Interviewer: The target is a peptidyl-prolyl cis-trans isomerase from an unclassified Roseivirga: MKKLIFLAVIALVCSCNNSDEEPYDPVAQLQIDLGLIDAHLSDNGQTVQIHPSGIRYSVNNTGNGDFPINGDSVTTQYDIYTLSGRLIDTTNEDLARANGIYSASRSYGPFKYLLGTGTVIEGYEIGTSLLNVGAEGTFYVPSTLAYRNTPAFGLERNEILRIRIDVLEIF

The starting design is an 82-residue minibinder: DEEEVVEEIDEDGNRIFYVIRREEDEDGDIYYVVDIYVATPDDPEPVPMGTYVFDEDLNFIQQIFGYNADDELKDFLRDLLQ

Co-folded model of the target and the binder:
């Protein structure tokens, strides 16, 4: 079933101008985000590893199995916060309730996905690949590897994320 | 199952892609799964925004990764699936 969606254009009197928008510059944004992440880590006295993508991370527990690679189906658990500490999403029902984002119609629990398909943000895929089975890590993800400059669905542009990931199983 | 892709442009010029598929579990129960992607006017790379699951009666039953759907989004997705 195909649905064609037409352009919905709303002329805003004083603030909309298509010619005023600058192209997104992910290289420049990455440097801004890394500066903010590093300031946050320094302010909290945190020591982390640095991945070539720019993600700062720590492995809280090491596992004892293989690391996921592209093409693997991987079962994970996660908590996703903004850098400032607002919970955005979690697989943990109790955490969702405690942070005011609980949804009665949602099933909470382990999340399975096919690594390398782009169905989740790139920073989550990178973070997953840095953990072997049984491992847990915390990842500071620049906005360029997360939701980028997207202002849709209640997101702020250029949101930096702190993501906790457990890897439970590889298929 | 074949995927259906619906594209929308919102009032700010963002391109919103709804990738819809019908799935059947091992018990024969039918689900509709919607993956949402957004590209902005200044960034043409689509960003995955989340996956939203409805039962065959179009009740919202699950979000799999992404920002929690408010009632407006749930209603829109339900209408899209009809």

Where does it sit?

Designer: Against target strands bearing Y78, I80 and F111, and the loops around R106, T119 and R148. Every structure and outcome here is computed, not measured.

Interviewer: Binder residues V6 and E7, on the first strand, make no lasting target contact. Does V6G+E7D strengthen or weaken the complex?

Designer: Neither, in the prediction. The binder shifts, but both positions remain outside the interface, so the parent sequence stays.

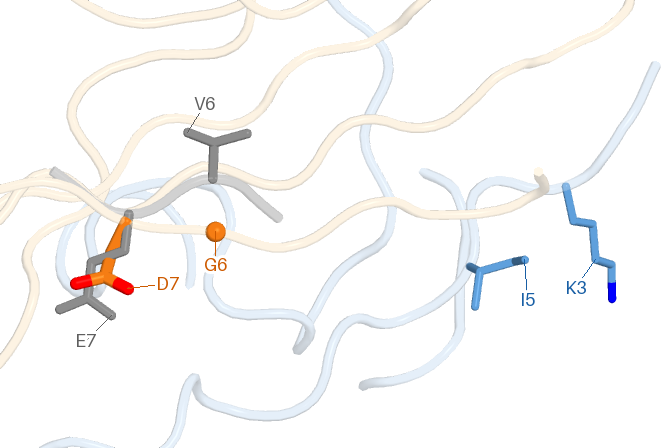
V6G+E7D near target K3 and I5, with old side chains gray, new ones orange and target residues blue. Dashes in these pictures mark polar contacts in a single prediction; some don't hold up in repeat predictions, and the text doesn't count them.

Interviewer: Q62, on the fifth strand, rests against target S107. Is Q62D likely to strengthen binding?

Designer: No, it is predicted to be neutral and is not kept. Aspartate hydrogen-bonds to the S107 backbone, perhaps an even trade for the packing.

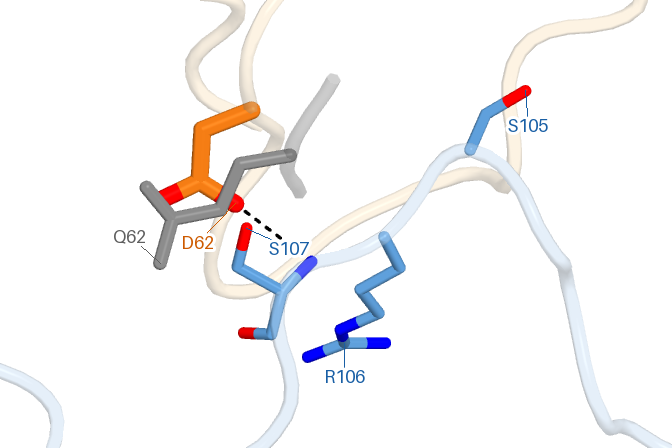
Q62D with target S105, R106 and S107.

Interviewer: Loop residue D43 touches target Y24 and forms a salt bridge with R148. What does D43S do?

Designer: It weakens predicted binding, so D43 stays. Serine still touches Y24 and hydrogen-bonds to R148, but offers no charge. Binder D42 also loses its backbone bond to Y24, suggesting that the salt bridge steadies this loop.

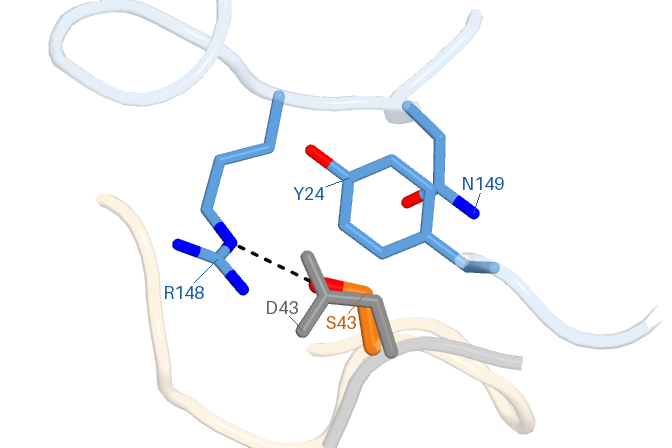
D43S with target Y24, R148 and N149.

Interviewer: In the binder's loops, T40 meets target T150 and F60 meets S105. Does T40W+F60T loosen or tighten the grip?

Designer: It loosens the modelled grip and is dropped. W40 lies against target Y24 and N149, T60 only grazes S105, and binder D42 loses its bond to Y24. Added bulk at 40 or lost bulk at 60 could be responsible.

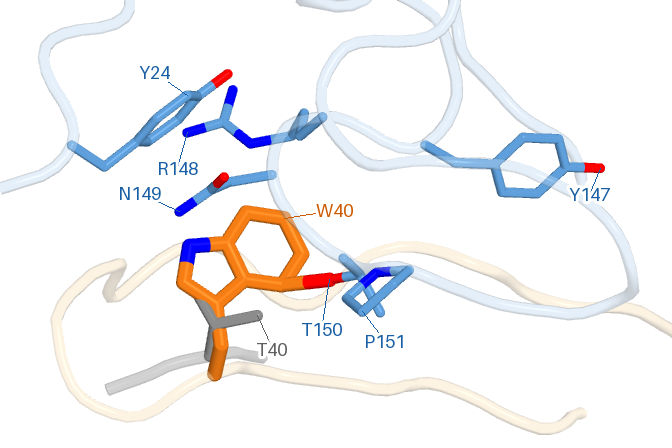
T40W with target Y24, N149 and T150.

Interviewer: I64, on the fifth strand, contacts target F111. What happens with I64F?

Designer: Predicted binding improves, and this becomes the parent sequence. The ring reaches target T91 as well as F111, probably covering more surface. The binder resettles, adding hydrogen bonds from its I61 and F65 backbones to target S107 and D89.

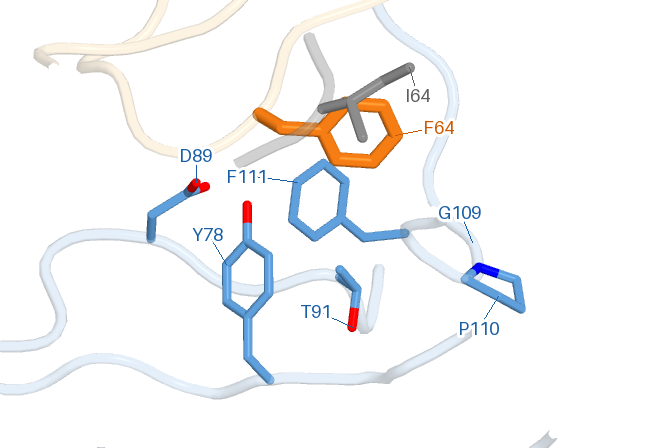
I64F with target Y78, T91 and F111.

Interviewer: Next door, Q63 touches target R106 and bonds to it through the backbone. Loop residue Y67 contacts target I88, F153 and G154. Does Q63D+Y67L weaken or strengthen binding?

Designer: It strengthens predicted binding, and both mutations carry forward. D63 forms a salt bridge with R106, despite the like charge of target D89 nearby. L67 nestles among target I88, Y147, F153 and L155, its backbone bonding to D89. Charge pairing and hydrophobic fit may both help, but this variant cannot separate them.

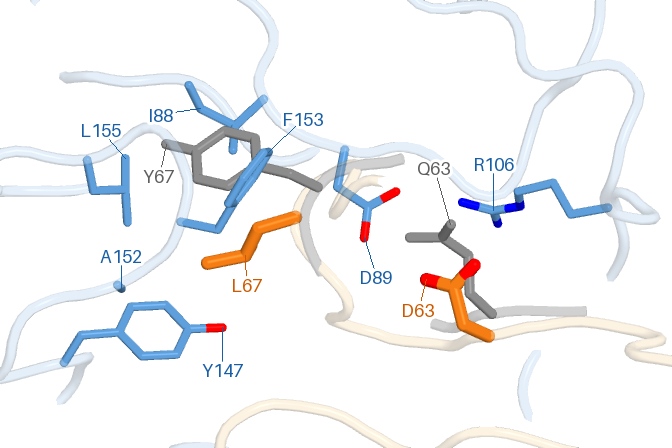
Q63D+Y67L with target I88, D89, R106, Y147 and F153.

Interviewer: Y37, on the third strand, now leans on target T119. Does Y37F strengthen or weaken the complex?

Designer: Neither, as modelled, so tyrosine stays. Phenylalanine keeps that contact, suggesting the hydroxyl adds little in this arrangement.

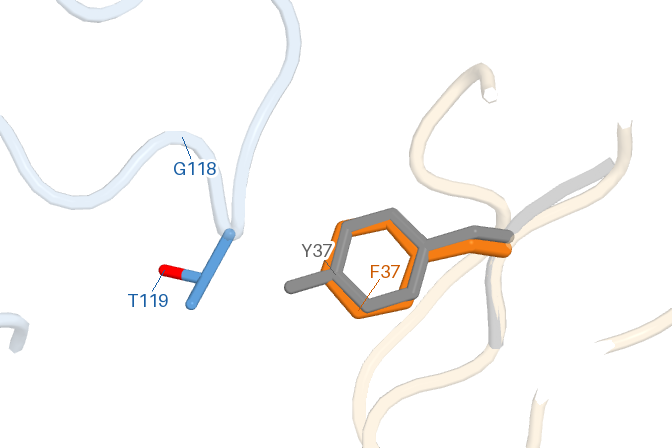
Y37F with target G118 and T119.

Interviewer: P48, on the fourth strand, sits against target T119, V120 and I121. Is P48V likely to strengthen binding?

Designer: No, it is predicted to weaken it, and proline stays. Valine touches the same residues, so its contacts don't explain the loss. Proline's rigid ring may hold the strand in a favorable shape.

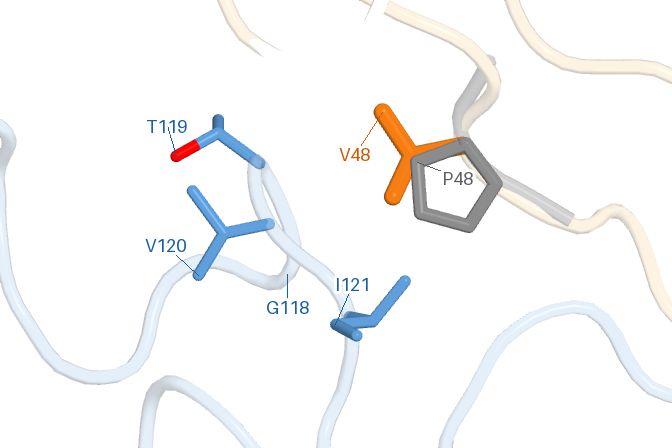
P48V with target T119, V120 and I121.

Interviewer: D71, in the helix, just brushes target S105. What does D71Q do?

Designer: Predicted binding holds steady, and the parent sequence stands. Glutamine is equally peripheral, so removing the charge probably matters little.

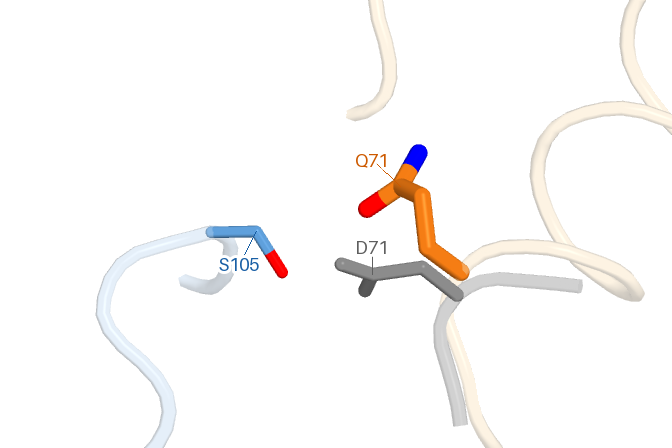
D71Q with target S105.

Interviewer: D35, on the third strand, hardly reaches target T119. Does D35T loosen or tighten the grip?

Designer: It tightens the modelled grip and joins the parent sequence. Threonine settles against T119, and binder Y37 and T51 hydrogen-bond to the backbones of target G118 and T119, although binder E45 loses its salt bridge with R148. An uncharged, strand-favoring residue probably lets this edge approach more closely.

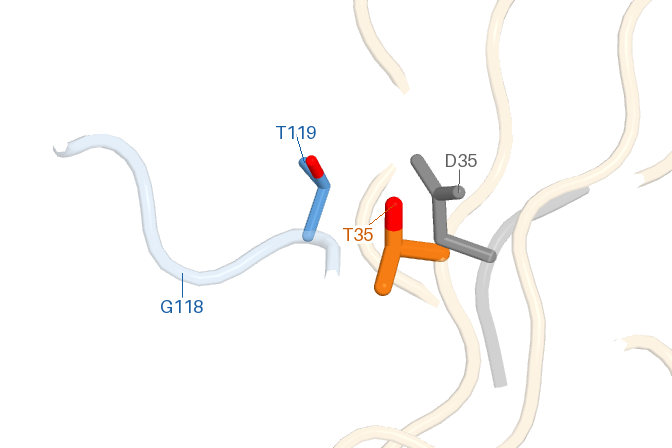
D35T with target G118 and T119.

Interviewer: F64 now contacts target F111, Y113 and V120, while L67 meets D89 and Y147. What happens with F64L+L67Y?

Designer: Predicted binding deteriorates sharply, so both are discarded. L64 retains only F111, and Y67 lies against target V13 and F153 instead. Losing the ring at 64 and restoring bulk at 67 may both hurt, in unknown proportions.

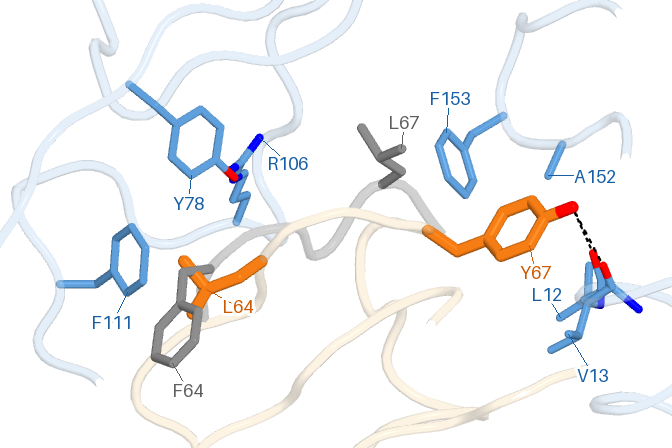
F64L+L67Y with target V13, F111 and F153.

Interviewer: D71 now hydrogen-bonds to target S105 through both backbone and side chain. Does D71A weaken or strengthen binding?

Designer: Neither; the prediction is steady and D71 stays. Alanine keeps the backbone bond, so the side-chain bond seems dispensable.

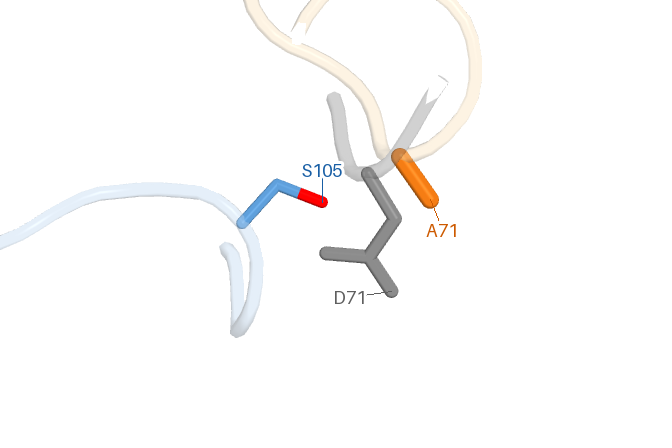
D71A with target S105.

Interviewer: Loop residue F65 sits among target Y78, I80, V120, I121 and Y124, and N68 bonds to the target's F153 backbone. Does F65H+N68S strengthen or weaken the complex?

Designer: It weakens the predicted complex and is dropped. H65 leaves that hydrophobic pocket for target D89 and Y147, and S68 finds no stable partner. A polar ring plausibly suits the pocket poorly, though the lost bond at 68 may contribute.

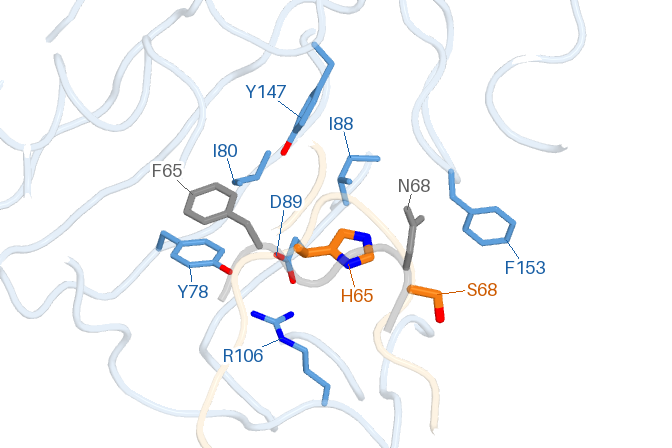
F65H+N68S with target Y78, I80, D89, Y147 and F153.

Interviewer: Loop residue A69 skims target S105 and R106. Is A69L likely to strengthen binding?

Designer: No, it is predicted to be neutral, so alanine stays. Leucine makes fuller contact with both, but this polar surface probably offers a hydrophobic group little reward.

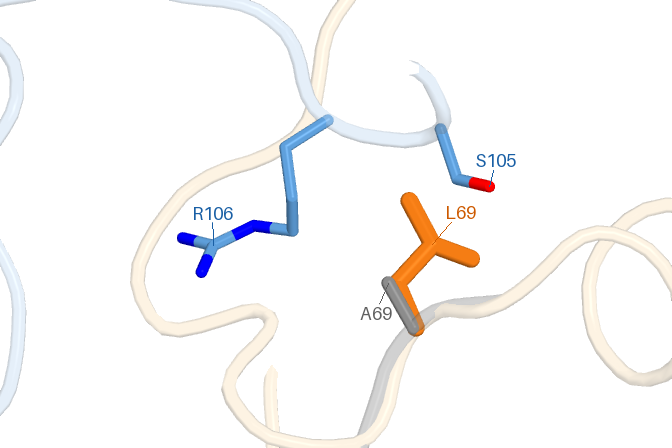
A69L with target S105 and R106.

Interviewer: D42 has a backbone bond to target Y24 and a hydrogen bond to N149. What does D42S do?

Designer: Nothing notable to predicted binding, and it is not kept. Serine preserves both bonds, so charge appears unnecessary here, unlike at 43.

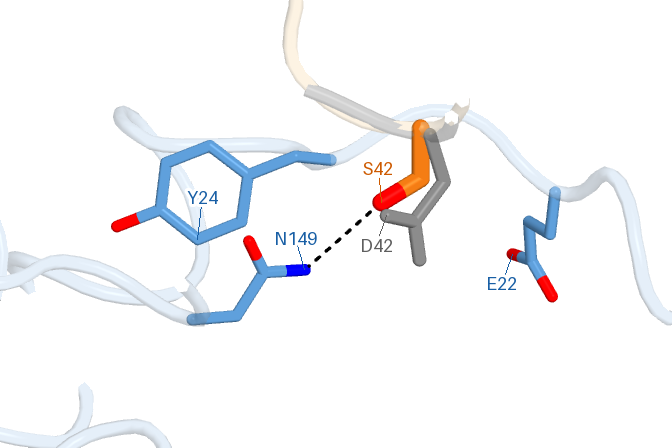
D42S with target Y24 and N149.

Interviewer: F64 lies against target F111, Y113 and V120. Does F64Y loosen or tighten the grip?

Designer: The modelled grip is essentially unchanged, and F64 stays. Tyrosine keeps the same partners, so the ring seems to be what counts.

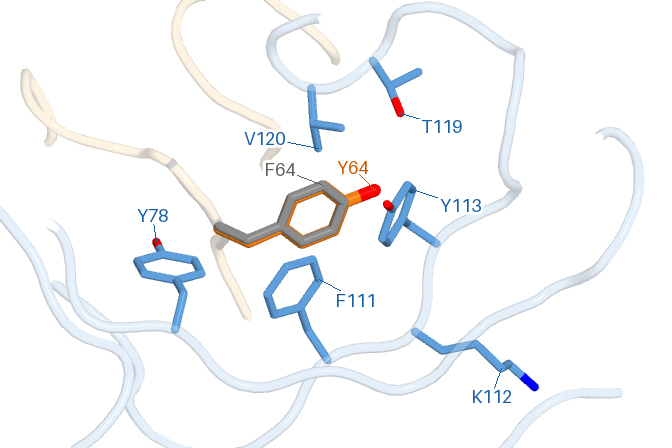
F64Y with target F111, Y113 and V120.

Interviewer: Which design comes out best overall?

Designer: The one carrying D35T+Q63D+I64F+Y67L, predicted with a confident interface to bind far better than the start: DEEEVVEEIDEDGNRIFYVIRREEDEDGDIYYVVTIYVATPDDPEPVPMGTYVFDEDLNFIQDFFGLNADDELKDFLRDLLQ

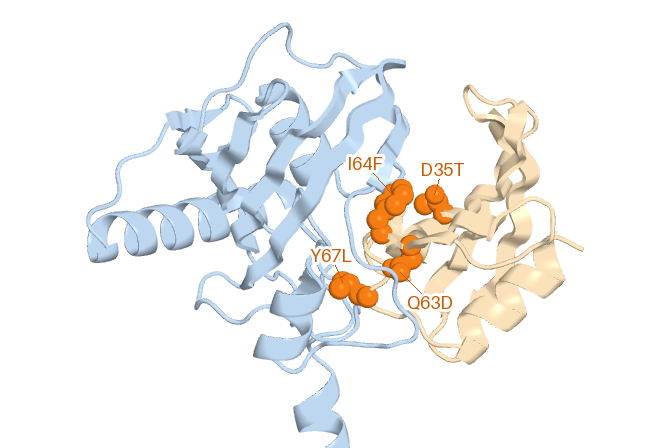
The final complex, target pale blue and binder pale orange, with side chains that differ from the start as orange spheres.

Interviewer: What does this target want from a binder?

Designer: The predictions favor a hydrophobic center: an aromatic ring at binder position 64 against target F111, phenylalanine at 65 in the pocket by Y78 and I121, and proline at 48. Around it they favor aspartate at 43 facing target R148, threonine at 35 beside T119, and the combination of aspartate at 63, facing R106, with leucine at 67. Binder positions 37, 42, 62, 69 and 71 tolerate the substitutions tried.

They argue against removing the charge at 43 or putting valine at 48. Among paired mutations, where blame is shared, they disfavor T40W+F60T, F65H+N68S and, most of all, F64L+L67Y.